# Shaping a minibinder for a LAMTOR5 homolog

The target is a metazoan homolog of LAMTOR5, a subunit of the Ragulator complex. Its binding site comprises a helix, an exposed strand edge and the loop between them.

Target sequence: MEKDLESHVDDVMSEHGVVGVMCTDDQGLSLIAKGTANPATAGFVQNLAESARKLYPDSEQQPVICLESDACNLLIKSQNKVTIAVHKVPS

Starting minibinder, 76 residues: NKVLTLTVEPQTPADGPLAPNPEEILTEMARIMIRIMFGVDVEPDEVELDVEERIVTIDGEERKIHTVDVPAIKHN

The binder's first strand pairs with the backbone of target Val64, Cys66 and Glu68, while its helix covers a largely hydrophobic surface that includes target Phe44, Leu48, Leu55 and Leu67. All structures and binding effects described here are computed, not measured.

Each candidate is made from the best design so far, called the parent. Substituted residues always belong to the binder, and the partners they touch belong to the target.

## Candidate 1

Asparagine stands in place of Lys2, valine of Gln11, serine of Met29 and lysine of Met37. In the parent, Lys2 forms a salt bridge with target Asp70, Gln11 hydrogen-bonds to target backbone, and the methionines cover hydrophobic residues including Leu48 and Leu67.

Incorporating these substitutions is predicted to reduce affinity sharply. No reliable bound arrangement emerges. Polar groups probably suit the hydrophobic surface poorly, although any of the changes could contribute.

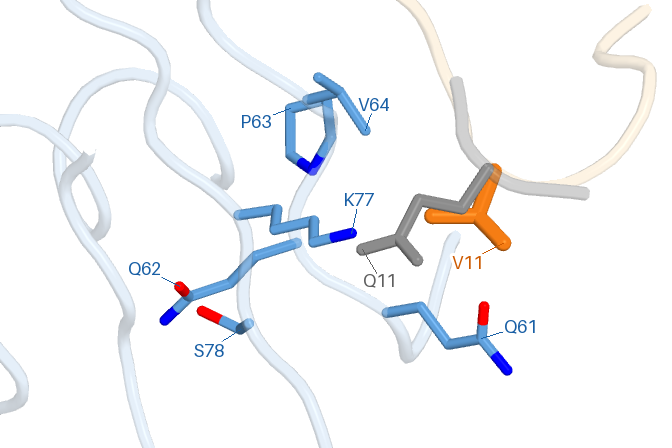
Valine (orange) in place of Gln11 (gray), near target Gln61, Val64 and Ser78 (blue). Dashes in these pictures mark polar contacts in a single prediction; the text goes by what most predictions agree on, which may be fewer bonds.

## Candidate 2

Tryptophan goes in place of Gln11, which lies against target Gln61 and Val64, and valine in place of His66, which hydrogen-bonds to Tyr56.

The prediction for this pair is little change in binding, and the parent stays. Trp11 keeps both neighbors and hydrogen-bonds to Gln61, while Val66 only grazes Tyr56. Gains and losses may cancel.

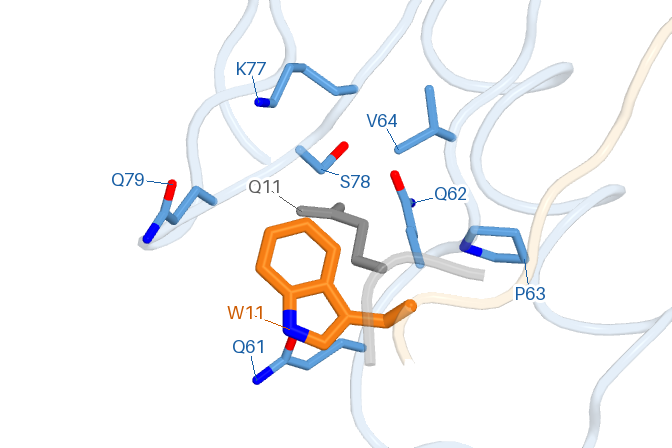
Tryptophan in place of Gln11, near target Gln61 and Val64.

## Candidate 3

Isoleucine replaces Leu4, a neighbor of target Ser69, and threonine replaces Met37, which touches Leu67, Cys72, Asn73 and Leu74.

If these substitutions are made, predicted binding stays about level, so neither is kept. Thr37 reaches only Cys72, but Ile4 now meets Leu67, perhaps compensating for threonine's shorter reach.

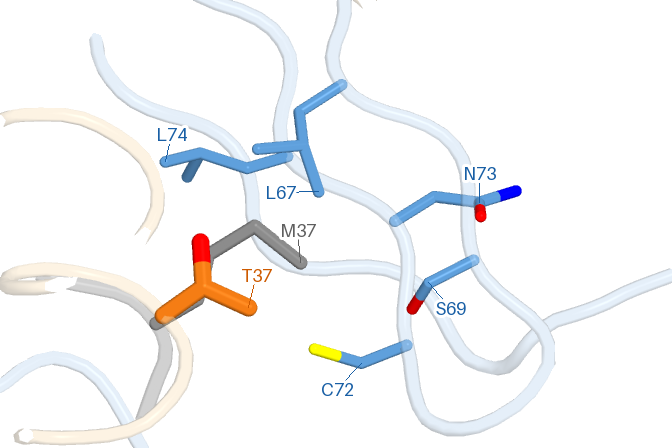
Threonine in place of Met37, near target Leu67, Cys72 and Leu74.

## Candidate 4

This candidate has aspartate in place of Glu9, whose backbone pairs with target Val64, and phenylalanine in place of Met37, beside Leu67 and Leu74.

Introduced together, they are a large improvement for predicted binding, and the candidate becomes the parent. Asp9 preserves the backbone bond, and Phe37 rests against Leu67, Ser69 and Leu74. A rigid ring plausibly fits this hydrophobic patch well, but its effect cannot be separated from that of aspartate.

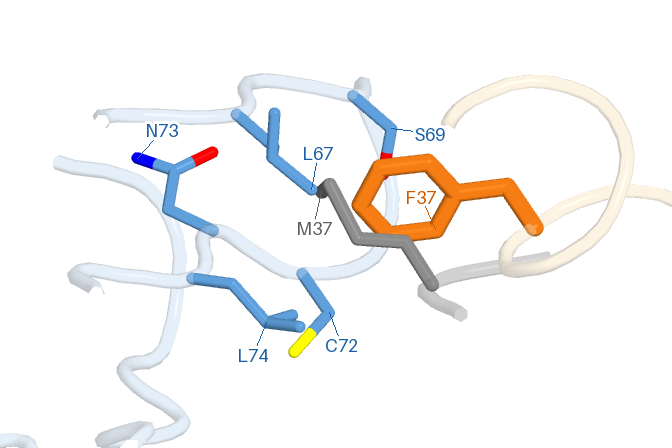
Phenylalanine in place of Met37, near target Leu67, Ser69 and Leu74.

## Candidate 5

Methionine goes in place of Leu18, which contacts target Leu55 and Tyr56, and tyrosine in place of Pro22, which brushes Leu55.

The pair is expected to disfavor complex formation and is dropped. Both new residues keep the old partners, but binder Phe37 loses target Leu74, and binder Lys64 loses its hydrogen bond to Tyr56. The changes may subtly alter how the binder sits.

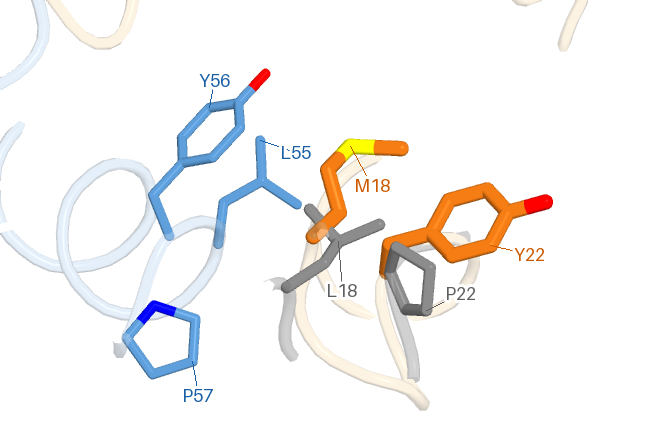
Methionine in place of Leu18 and tyrosine in place of Pro22, near target Leu55 and Tyr56.

## Candidate 6

Lysine replaces Ala19, which touches target Leu55 and shares a backbone hydrogen bond with it. Leucine replaces Pro22, at the fringe of the same residue.

Carrying both, the binder is predicted to bind worse than the parent. Lys19 contacts Pro57 instead of Leu55, and the lost backbone bond may be the cost. Removal of Pro22, shared with candidate 5, is another possible cause.

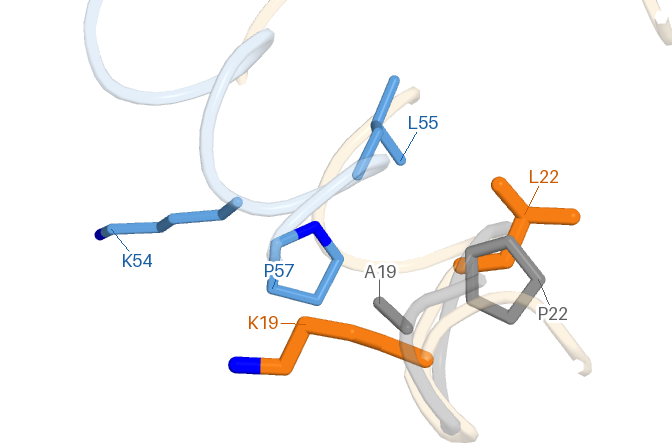
Lysine in place of Ala19 and leucine in place of Pro22, near target Leu55 and Pro57.

## Candidate 7

Phenylalanine stands in place of Met33, which touches target Leu67, and tyrosine in place of Lys64, which makes a backbone hydrogen bond to Tyr56.

Incorporating the pair lowers computed affinity. Tyr64 keeps the bond, and Phe33 reaches Leu67 and Leu74, but binder Phe37 gives up Leu67 and Ser69 for His87. The phenylalanines, one helical turn apart, may compete for the same space.

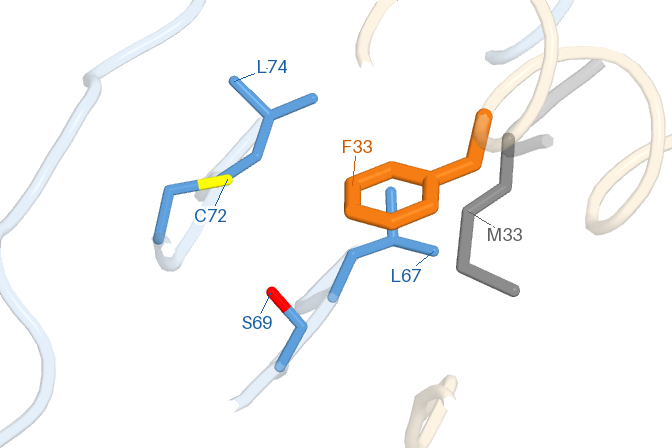
Phenylalanine in place of Met33, near target Leu67 and Leu74.

## Candidate 8

Proline goes in place of Val8, aspartate of Pro17, leucine of Ala19 and methionine of Phe37. In the parent, Val8 and Ala19 touch target Leu55, Pro17 touches Asp58, and Phe37 covers the Leu67 patch.

With these substitutions, predicted binding falls steeply. The binder shifts and its strand slips register: Thr5 now pairs with target Cys66, and Val3 with Glu68. Proline lacks an amide hydrogen and fits strands poorly, making it a plausible, though unisolated, cause.

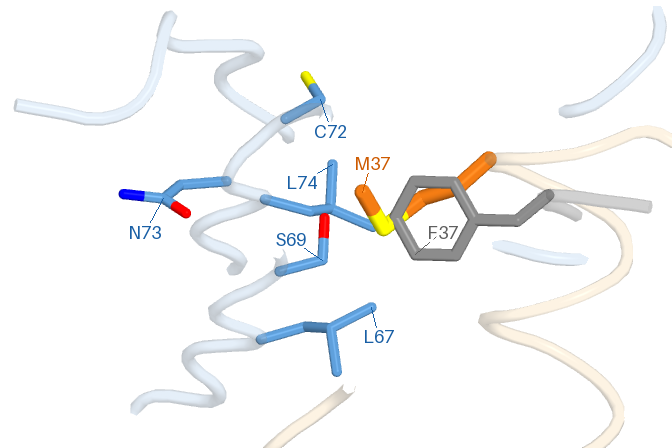
Methionine in place of Phe37, near target Leu67, Cys72 and Leu74.

## Candidate 9

Alanine stands in place of Leu4, isoleucine of Gly16, valine of Leu49 and leucine of Pro71. Of the old residues, only Leu4 has a steady partner, target Ser69.

Introduced into the binder, the set is a large improvement for modelled binding and is carried forward. Ile16 lies against Asp58, and nearby binder Thr12 gains Tyr56. Replacing flexible glycine may steady this loop. Ala4 only skims Glu68, while Val49 and Leu71 make no lasting contact, though they could act through the fold.

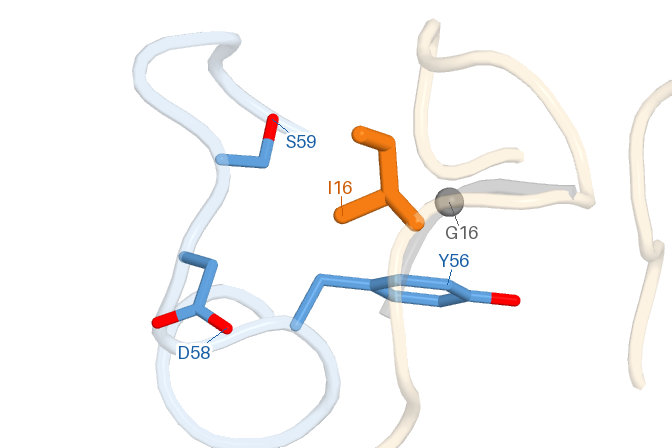
Isoleucine in place of Gly16, near target Tyr56, Asp58 and Ser59.

## Candidate 10

Phenylalanine replaces Ile16, beside target Asp58, and methionine replaces Ala19, beside Leu55. Lysine replaces Glu28, which grazes Ser51, and valine replaces Arg35, which rests on Phe44.

The set is expected to leave complex formation essentially unaffected and is not kept. Phe16 spreads over Tyr56, Asp58 and Ser59, while binder Thr12 loses Tyr56 and Ser59, suggesting an even trade. The other new residues retain the old partners.

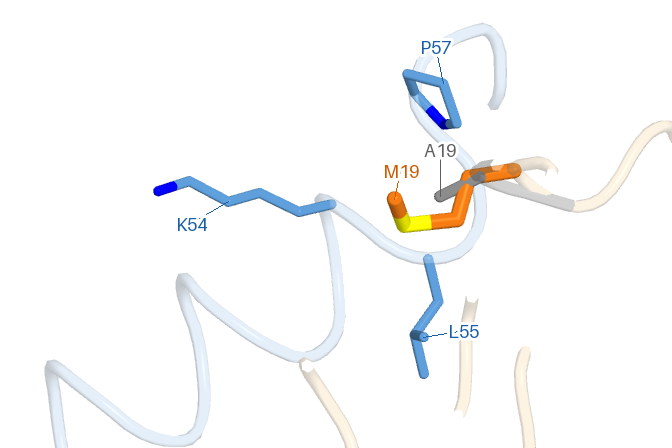
Methionine in place of Ala19, near target Lys54, Leu55 and Pro57.

## Candidate 11

Isoleucine goes in place of Asp9, leucine of Ile16, glutamine of Ile25 and tryptophan of Met33. Asp9 pairs with target Val64, Ile16 meets Asp58, Ile25 spans Ser51, Lys54 and Leu55, and Met33 touches Leu67.

Carrying these, the binder is predicted to bind far worse than the parent. Gln25 loses Ser51, and Trp33 extends to Ser69. Polarity against the target helix and excess bulk beside binder Phe37 are both plausible burdens.

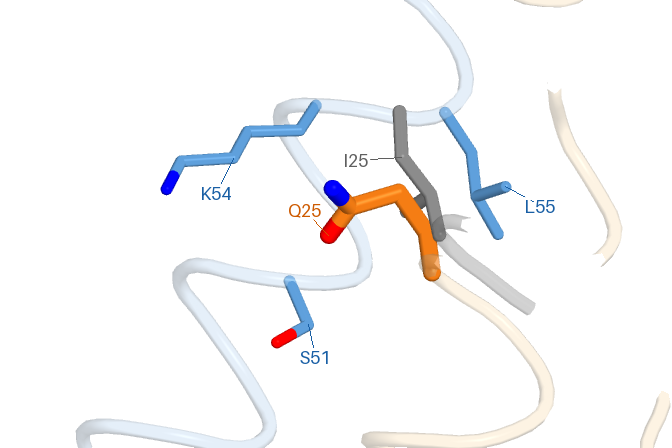
Glutamine in place of Ile25, near target Ser51, Lys54 and Leu55.

## Candidate 12

Isoleucine stands in place of both Asp9 and Met29, valine of Leu18 and leucine of His66. Asp9 pairs with target Val64, and Met29 covers Leu48, Ser51, Ala52 and Ile65. Leu18 and, more faintly, His66 touch Leu55 and Tyr56.

Incorporating the set greatly reduces predicted affinity. Ile29 exchanges Ala52 for Leu55, while the other substituted positions change little in their contacts. Branched isoleucine may fit where flexible methionine lay only awkwardly, though the loss of Asp9 could also matter.

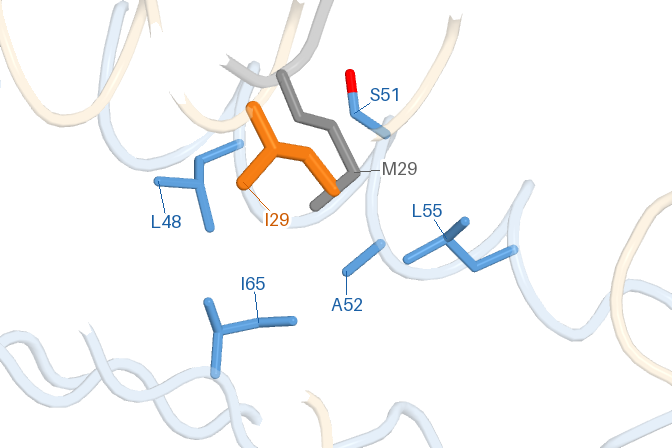
Isoleucine in place of Met29, near target Leu48, Ala52, Leu55 and Ile65.

## Candidate 13

Valine goes in place of Ala19, bonded to the backbone of target Leu55, and leucine in place of Ile25, which spans Ser51, Lys54 and Leu55.

If both substitutions are made, computed binding stays put, and the parent is retained. Each new residue preserves its predecessor's contacts. Leucine apparently supplies the same hydrophobic bulk as isoleucine, and the backbone bond tolerates valine.

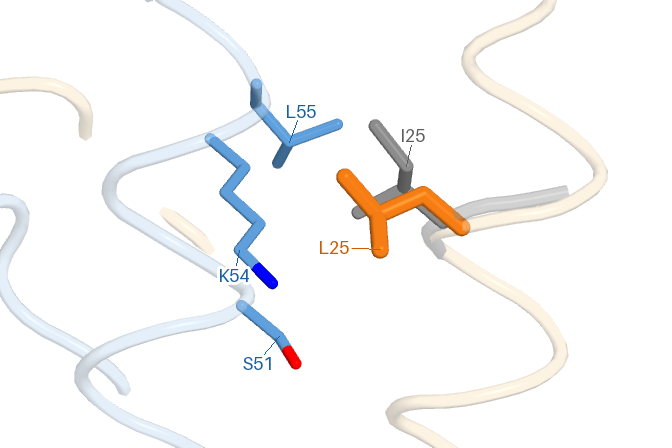
Leucine in place of Ile25, near target Ser51, Lys54 and Leu55.

## Candidate 14

Lysine stands in place of Pro17, valine of Ile25, isoleucine of Met29 and leucine of Glu62. Ile25 and Met29 lie along the target helix, Pro17 skims the adjoining loop, and Glu62 has no steady partner.

Introduced together, they are a large setback for predicted binding. Val25 keeps only Leu55, and Ile29 loses Ile65, while Lys17 and Leu62 add no firm contact. Reduced reach at the center of the interface probably loosens the packing.

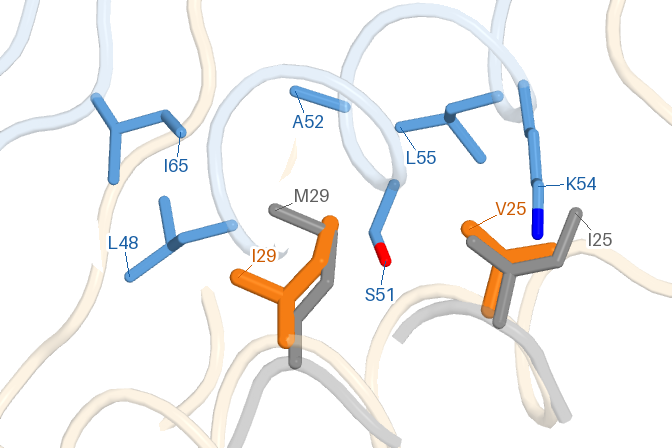
Isoleucine in place of Met29 and valine in place of Ile25, near target Leu48, Ser51, Leu55 and Ile65.

## Candidate 15

Glutamate replaces Asp9, the backbone partner of target Val64, and valine replaces Leu26, which touches Leu55.

The pair is expected to strongly disfavor complex formation. Both positions keep their partners. Binder Thr12 loses Tyr56 and Ser59, but candidate 10 tolerates that loss, so the contacts do not readily explain the result. Valine's low helix propensity may contribute.

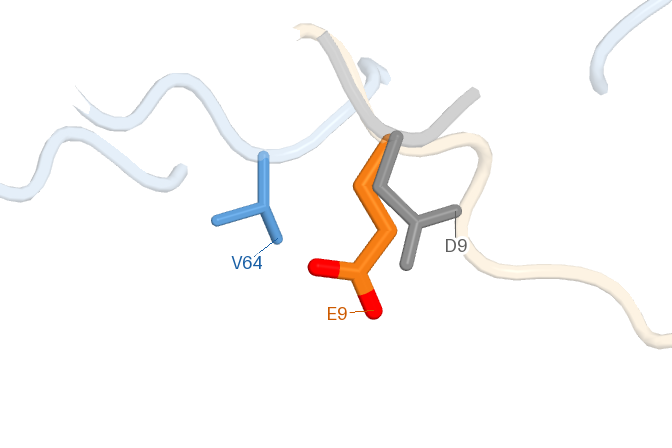
Glutamate in place of Asp9, near target Val64.

## Candidate 16

Asparagine goes in place of Ala4, which brushes target Glu68, and tyrosine in place of Met33, which contacts Leu67.

Carrying both, the binder is predicted to bind far worse than the parent, and its position on the target becomes uncertain. Crowding by a ring at position 33 would agree with candidates 7 and 11, although asparagine may also weaken the strand.

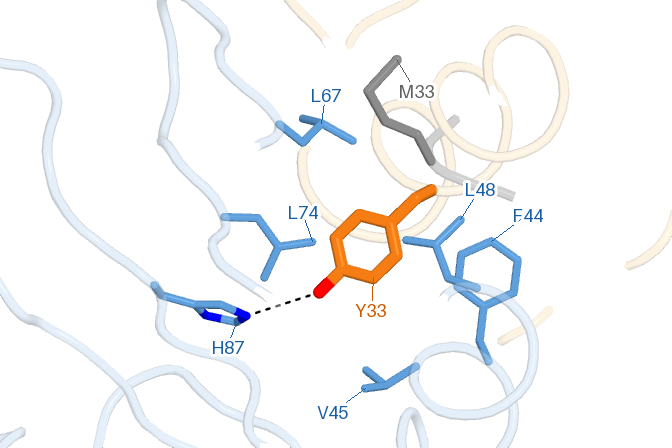
Tyrosine in place of Met33, with target Leu48, Leu67 and Leu74.

## The resulting design

Candidate 9 is the best overall, with predicted binding far better than that of the starting design. It carries the substituted residues Ala4, Asp9, Ile16, Phe37, Val49 and Leu71.

Final sequence: NKVATLTVDPQTPADIPLAPNPEEILTEMARIMIRIFFGVDVEPDEVEVDVEERIVTIDGEERKIHTVDVLAIKHN

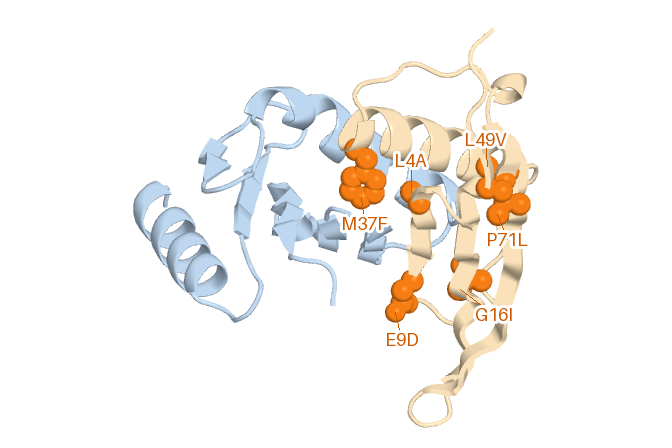
The final complex, with the target pale blue, the binder pale orange and side chains that differ from the start as orange spheres.

## What the target wants

Because every candidate combines substitutions, preferences at single positions are inferences. The predictions favor an intact strand pairing, with binder positions 5, 7 and 9 bonded to target Glu68, Cys66 and Val64, and no proline at position 8. Aspartate is the safest choice at 9, for reasons the contacts do not reveal.

Along the binder helix, they favor hydrophobic side chains of the proper shape: isoleucine or leucine at 25, leucine at 26, methionine at 29 and 33, and phenylalanine at 37 against target Leu67 and Leu74. Binder Ile32 and Ile36 cover target Phe44 but are never varied. Designs fare poorly with smaller or polar residues at 25, serine or isoleucine at 29, or an aromatic ring at 33.

In and around the binder loop, the predictions favor a sizable hydrophobic residue at 16 beside target Asp58, leucine at 18 against Leu55 and Tyr56, and retention of Pro22. Position 19 accepts alanine, valine or methionine, all of which preserve the backbone hydrogen bond to target Leu55.